Designing a nanobody against a RelE/ParE family toxin

A surface that mixes nonpolar side chains with charged groups poses a chemical problem: a binder must cover the former without stripping water from the latter and leaving them unpaired. The site considered here, on a type II toxin-antitoxin system RelE/ParE family toxin from a Planctomycetota bacterium, presents such a mixture across strands, helices and loops. None of these nanobodies has been made or assayed, and all structures and binding effects are predictions.

Target sequence: MSRVVLSEAARFDRREITAYTVERFGLAQARRLRDRFEATLNSLAESPLIGRTNEELDPPGRSFRYFVVMKSFIIVYEPTDAGIRVARLLHGARNLAAELDRDAGDED

Starting nanobody: QVQLVESGGGLVQAGGSLRLSCTASGRTFGRLLYAWFRQAPGKEREFLATVNLINDYTYYMDSVKGRFTISRDKGKNTVYLQMDSLKPEDTAVYYCTALVAGYDFHYYWGQGTQVTVSS

Co-folded model of the target and the binder:
Amino acid sequence: MSRVVLSEAARFDRREITAYTVERFGLAQARRLRDRFEATLNSLAESPLIGRTNEELDPPGRSFRYFVVMKSFIIVYEPTDAGIRVARLLHGARNLAAELDRDAGDED
Amino acid sequence: QVQLVESGGGLVQAGGSLRLSCTASGRTFGRLLYAWFRQAPGKEREFLATVNLINDYTYYMDSVKGRFTISRDKGKNTVYLQMDSLKPEDTAVYYCTALVAGYDFHYYWGQGTQVTVSS
């Protein structure tokens, strides 16, 4: 069983954050960010209960945990028997632009 | 659903200050973060600042760090952007957004408020 499982949305988030970081800061920074995310996800899989919970943040029937990386990234995940399942990797600058493009006409 | 309404925009001289407000209404649970963006004519929408509701940490882009301050009032579901030392290049429509967890995760956007900085 995989100790870290990324949802489809989380794989998309990772790709968008990587692309943004390469474009703005170059390959070296993107690799450092990737390595930091990988290390953090592995640590969460070892200790799945470290992330914060808040009843106000959780939808009904779900128990998400939230862990902040480098002050500005939020890992949203669920503990599993083997480790964690990652729901989202979030940052305002790095994946909000992609969400805005996809949702620009839908709010009407 | 969540609705966001920005206010506080207007015309100001360079060097001046403005405080933008963003009031969130509707469903109160699941809000993960608020952020401010801006869009000048002919340019792409630019991220400025965010505050997360998990630990209240803030993050700023370098272009506004030290001049702009994001904050929130938990009791009023309001997020603020204090803008000091304004420059003509800060002229834009300013948007508030919220990331909300539900069955899916969604970003909600306000309609924006105009800020114009004259030289």

Numbering runs sequentially along each chain and follows no antibody scheme. Mutations always belong to the binder, whose variable loops are CDR1, CDR2 and CDR3. Each candidate is compared with the working design, initially the starting nanobody.

The first candidate is N52S+T97I+A101L+G102R. N52 in CDR2 grazes target V68, K71 and I74; in CDR3, A101 and G102 brush target L57 and P59, respectively, while T97 has no consistent partner. The candidate is predicted to bind worse and is dropped. It cannot be placed reliably on the target, and no single mutation can be blamed.

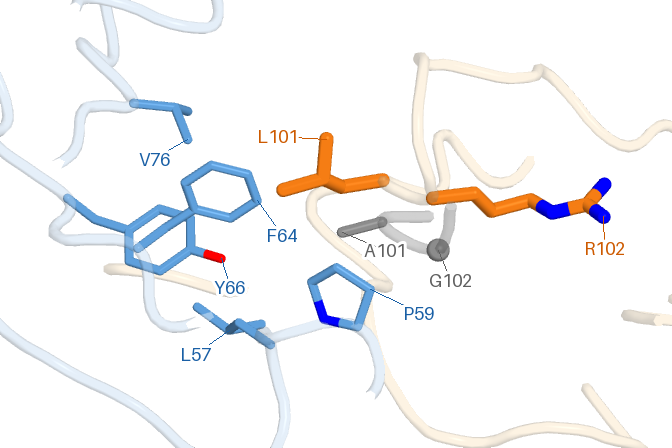
A101L and G102R near target L57, P59 and F64, with old side chains gray, new ones orange and target residues blue. Each close-up shows one of several predicted models, with close polar atoms joined by dashes; the text goes by what most predictions agree on, which may be fewer bonds.

Y103W enlarges a CDR3 aromatic residue that has no lasting contact with the target. The calculation disfavors it, so tyrosine stays. Without a dependable model of the new complex, the loss is unexplained.

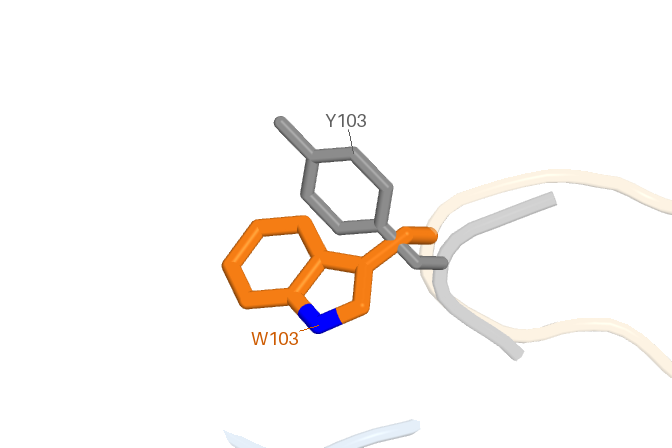
Y103W, with no target residue close enough to be drawn.

R31I+N52I+G102S+Y103R involves all three loops. Binder R31 lightly touches target L57, N52 and G102 make the marginal contacts described above, and Y103 is unengaged. This combination comes out behind in the prediction and is discarded. Its binding geometry is too uncertain to suggest a cause.

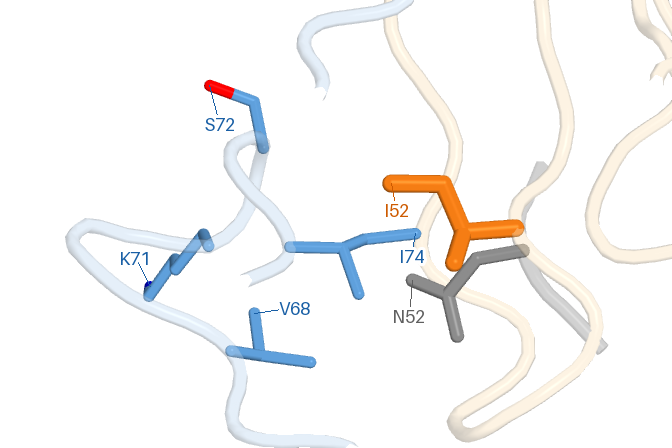
N52I beside target V68, K71, S72 and I74.

In F29I+L32V+Y59R+L99D, the original F29 rests against target E56, L32 against target L57 and Y66, Y59 against target S72 and H91, and L99 against target L90. The set is computed to be unfavorable, leaving the working design unchanged. No trustworthy pose emerges. Placing charges at packed positions may be costly, but the individual effects cannot be separated.

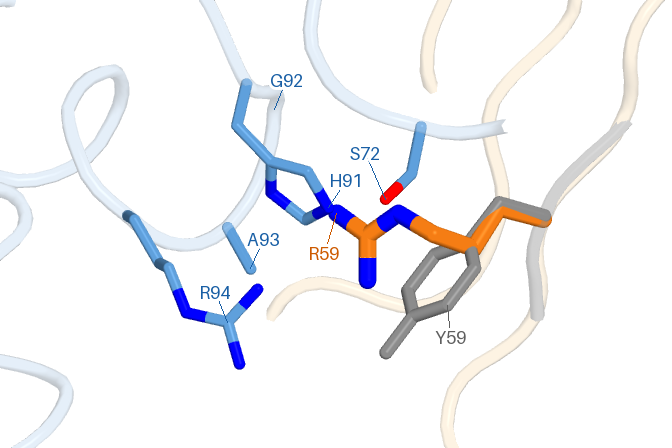
Y59R near target S72, H91 and A93, with the variant laid onto the earlier design's pose.

G102T adds a small branched side chain where CDR3 skims target P59. It is predicted to stabilize the complex and enters the working design. The threonine only brushes target P59 and P60, but neighboring binder A101 now settles against that same P59. Threonine permits fewer backbone conformations than glycine, so it may help by steadying the loop.

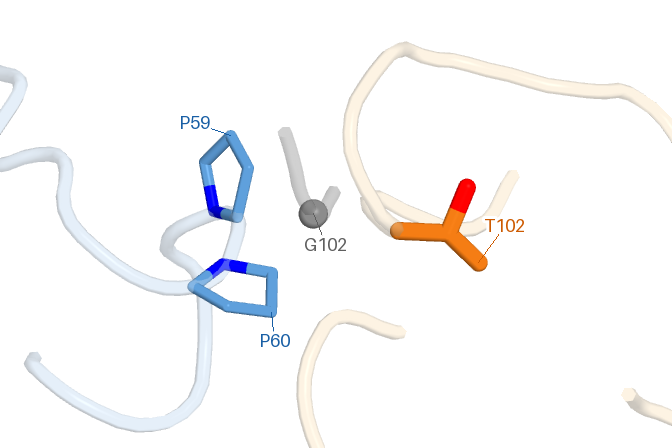
G102T beside target P59 and P60.

Next comes F29S+R31I+L53V+A101V. Beforehand, F29 lies against target E56, R31 grazes target E56 and L57, L53 grazes target L57, and A101 meets target P59. The calculation favors the candidate, and all four mutations are carried forward. In a shifted pose, binder S29 hydrogen-bonds to the backbone of target E56, V53 and V101 press against target L57, and V101 also reaches target F64, while I31 remains peripheral. Binder R27 gains hydrogen bonds to the target backbone and N52 closes on target I74, although G30 loses its backbone bond to target E56 and D104 its salt bridge to target R88. Better nonpolar packing by the valines is a plausible reason, but neither is examined alone.

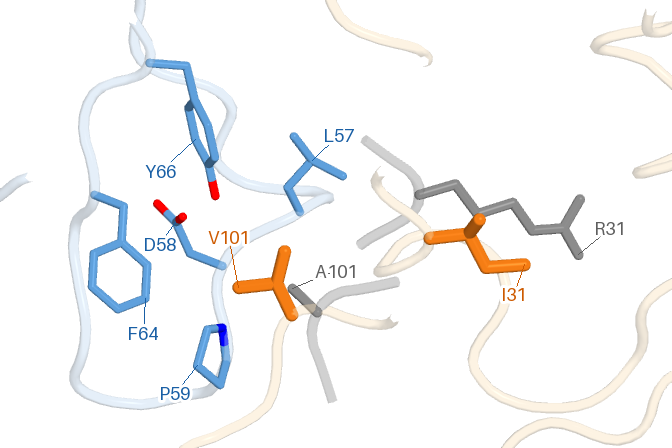
A101V and R31I with target L57, P59, F64 and Y66.

R27H replaces the CDR1 arginine that now hydrogen-bonds to the backbone of target L57 and D58. Predicted binding is about the same, and arginine is retained. Histidine finds no regular partner, which suggests that those bonds contribute little.

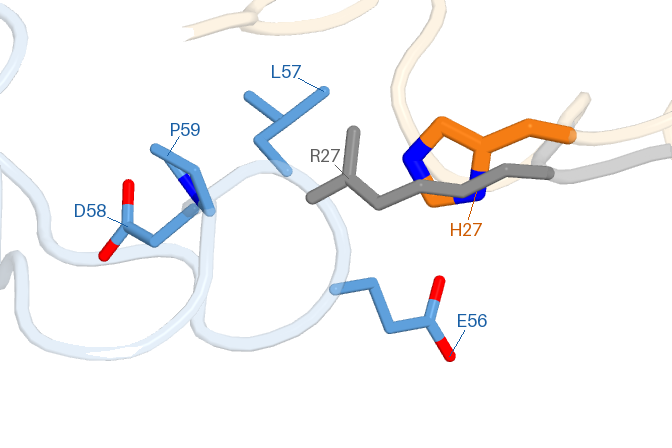
R27H near target E56, L57, D58 and P59.

L33I moves the branch point of a CDR1 side chain that makes no persistent target contact. This candidate comes out ahead in the prediction and becomes the working design. Isoleucine reaches target L90, probably extending the nonpolar interface through a change of shape at constant size.

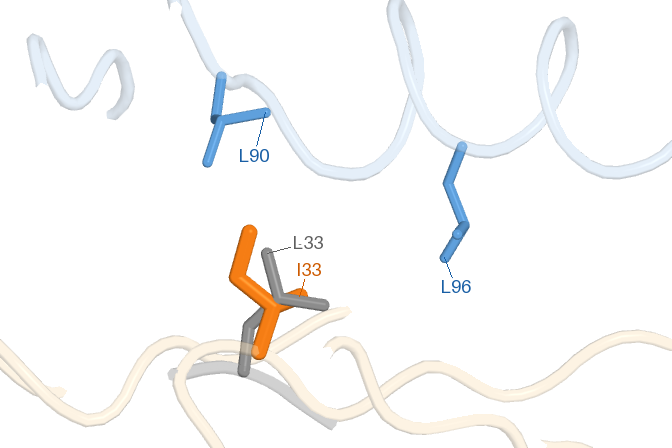
L33I with target L90 and L96.

F105M exchanges a CDR3 ring seated among target F64, V76 and R88 for a flexible chain. The mutation is predicted to destabilize the complex and is not kept. Methionine contacts target R88 and L90 but gives up F64 and V76, while binder I33 loses target L90 and V101 loses target L57. A broad, rigid ring appears to fill this patch better.

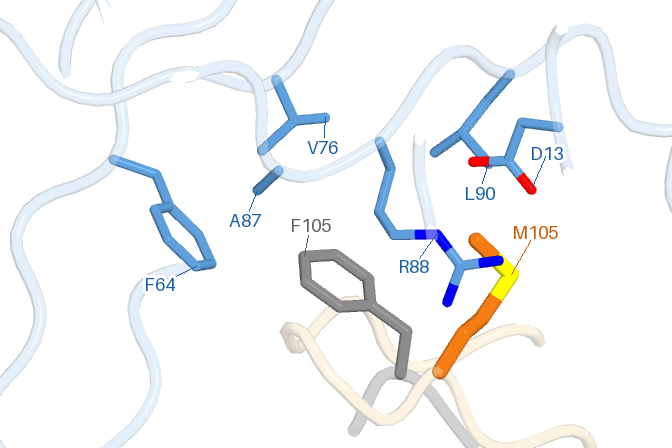
F105M among target F64, V76, R88 and L90.

H106P puts proline at a CDR3 position with no stable partner on the target. The calculation shows essentially no change, so histidine remains. Proline is equally unengaged, and the loop seems to tolerate its restricted backbone.

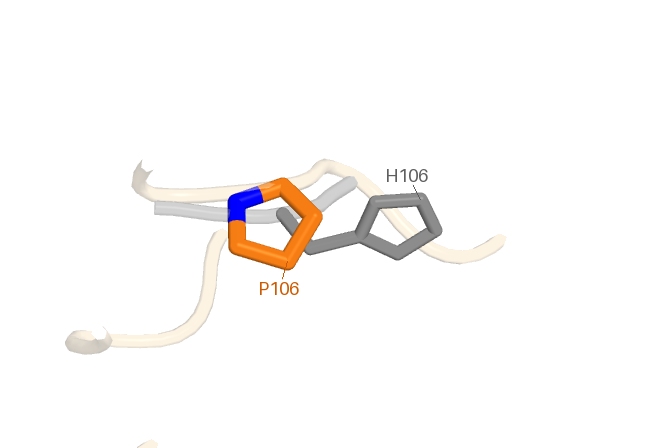
H106P, with no target residue near enough to appear.

Y103K alters a tyrosine that by now lies against target P59 and R62 and hydrogen-bonds to the backbone of target P60. The candidate comes out level in the prediction and is not adopted. Lysine retains only a glancing contact with target P59, implying that the tyrosine's interactions bring little net benefit.

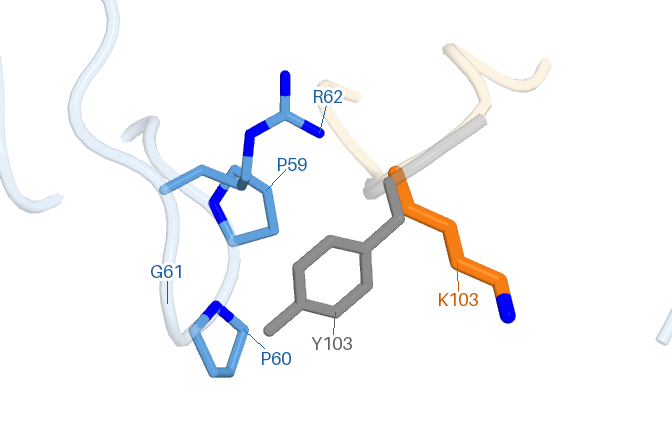
Y103K beside target P59, P60, G61 and R62.

R27L removes the charge from a residue that, in the current working design, no longer contacts the target consistently. It is predicted to bind worse and is set aside. Leucine is also unengaged. Elsewhere, binder D62 loses a salt bridge to target R24, V101 parts from target L57, and Y103 loses its bond to target P60. The effect may be indirect, since local contacts do not explain it.

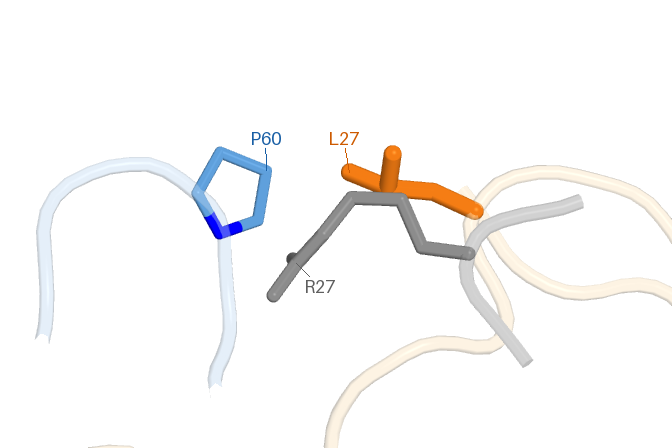
R27L near target P60, with the old binder laid onto the new pose.

N52F introduces a large ring where a compact CDR2 amide sits against target I74. It is computed to be strongly unfavorable, and asparagine stays. Phenylalanine touches target I74, H91 and G92, yet binder I33 and V101 lose their respective contacts with target L90 and L57. The added bulk probably disturbs the fit elsewhere, outweighing its wider local reach.

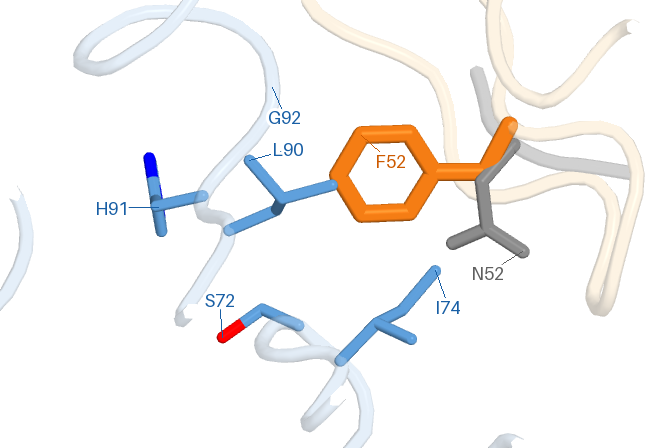
N52F among target I74, L90, H91 and G92.

R27L+Y103K+H106P combines mutations already seen singly. Of the original residues, only Y103 engages the target, at P59, P60 and R62. The combination is predicted to bind better and becomes the working design. Binder L27 and P106 remain free of the target, and K103 merely grazes target R62. However, binder G30 now forms backbone hydrogen bonds with target E56 and L57, as S29 moves from target E56 to P59. This reseating of CDR1 may explain why mutations computed to be neutral or harmful alone are helpful together.

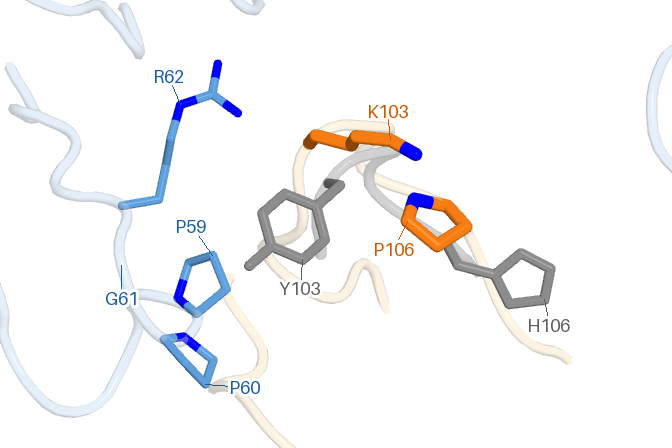
Y103K and H106P with target P59, P60, G61 and R62.

I54L reshapes a CDR2 side chain lying across target Y66, V68 and I74. The calculation has no clear preference, so isoleucine is kept. Leucine covers the same residues, suggesting that either isomer suits this nonpolar strand surface.

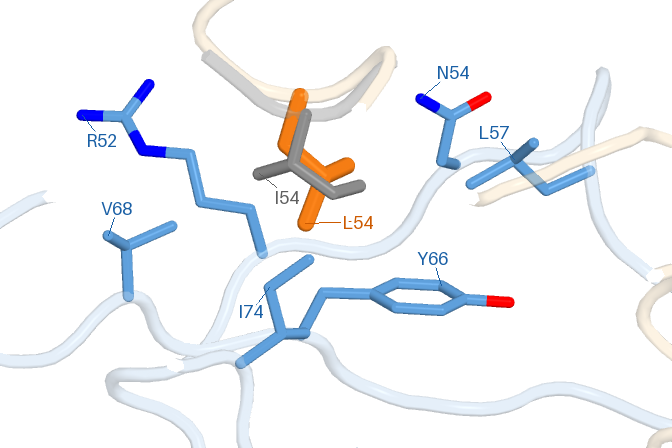
I54L against target Y66, V68 and I74.

L99D, now on its own, places a carboxylate where CDR3 meets target L90. The candidate falls far behind in the prediction and is rejected. Aspartate forms a salt bridge with target R94 but abandons L90, while binder G30 loses its bond to target E56 and F47 its contact with target L96. The ion pair probably cannot repay the lost packing and the cost of partly dehydrating a charge.

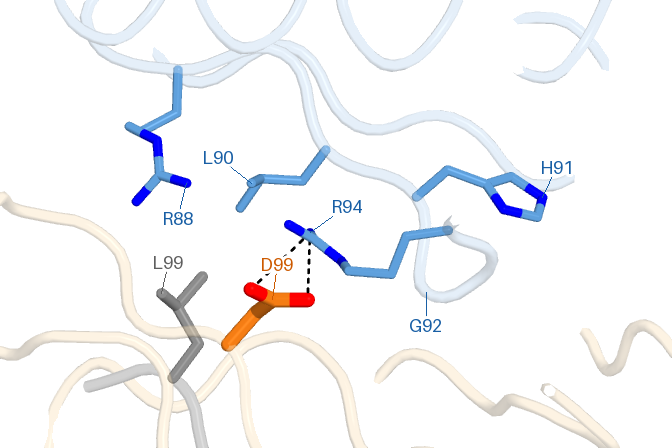
L99D near target R88, L90 and R94.

Y107H puts a smaller, more polar ring at a CDR3 position resting on target L96 and E99. Computed binding hardly changes, and tyrosine remains. Histidine does not maintain those contacts, while binder Y59 gains a hydrogen bond to target Y20. Either that bond compensates or the original contacts matter little.

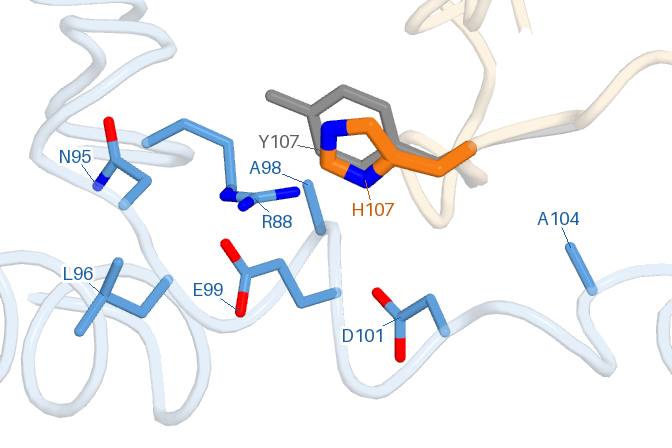
Y107H with target N95, L96, A98 and E99.

In G30L+T50S+Y59W+Y107F, the original G30 pairs with the backbone of target E56 and L57, T50 touches target G92, Y59 touches target A93, and Y107 lies on target L96 and E99. The set is heavily disfavored by the calculation and is dropped. Binder L30 contacts target L57 but lacks the backbone bonds, and S50 only skims target G92 and A93. Binder W59 adds target H91, and F107 keeps the tyrosine's partners. Losing the glycine's close backbone approach is a plausible cause, although the other mutations may contribute.

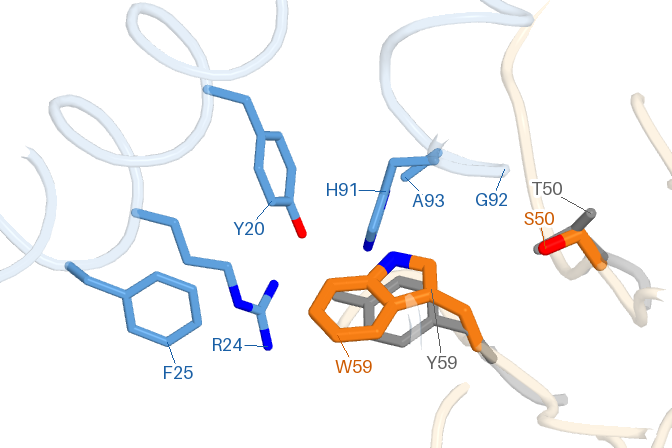
Y59W and T50S near target Y20, H91, G92 and A93.

The best design overall therefore carries R27L+F29S+R31I+L33I+L53V+A101V+G102T+Y103K+H106P. It is predicted to bind far better than the starting nanobody, and its interface is modelled with confidence.

Final nanobody: QVQLVESGGGLVQAGGSLRLSCTASGLTSGILIYAWFRQAPGKEREFLATVNVINDYTYYMDSVKGRFTISRDKGKNTVYLQMDSLKPEDTAVYYCTALVVTKDFPYYWGQGTQVTVSS

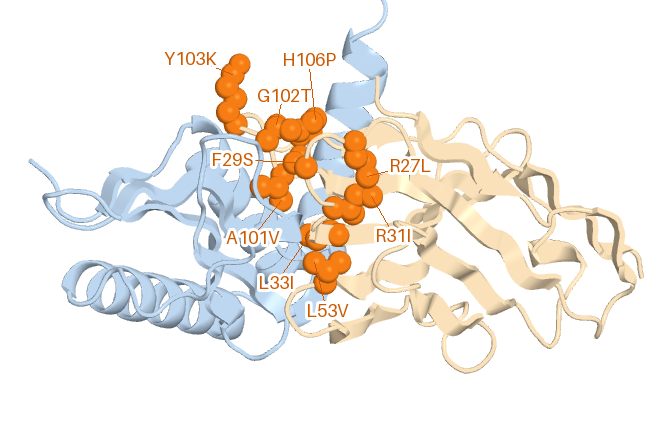
The whole final complex, with the target pale blue, the binder pale orange and side chains that differ from the start as orange spheres.

The predictions favor a binder that covers the target's nonpolar strands with closely fitting hydrophobic side chains. Single mutations give the clearest support for leucine at binder position 99 and isoleucine at 33, both against target L90, and for phenylalanine at 105 against target F64, V76 and R88. Binder position 54 accepts isoleucine or leucine over target Y66, V68 and I74. Valines at 53 and 101 cover target L57, although their support comes from a combined change. Binder framework residues F37, R45, F47 and W109 meet the helix bearing target L96 and L100, but are never varied.

Around this core, the predictions favor threonine over glycine at binder position 102 and compact asparagine at 52. Less directly, they support glycine at 30, where CDR1 pairs with the target backbone. Binder positions 106 and 107 tolerate the single changes tried, while position 103 tolerates lysine, though tryptophan is disfavored there in the starting design. The changes to avoid, according to the calculation, are a bulky ring at 52, a negative charge at 99 and a flexible chain in place of the ring at 105, even when they offer new contacts.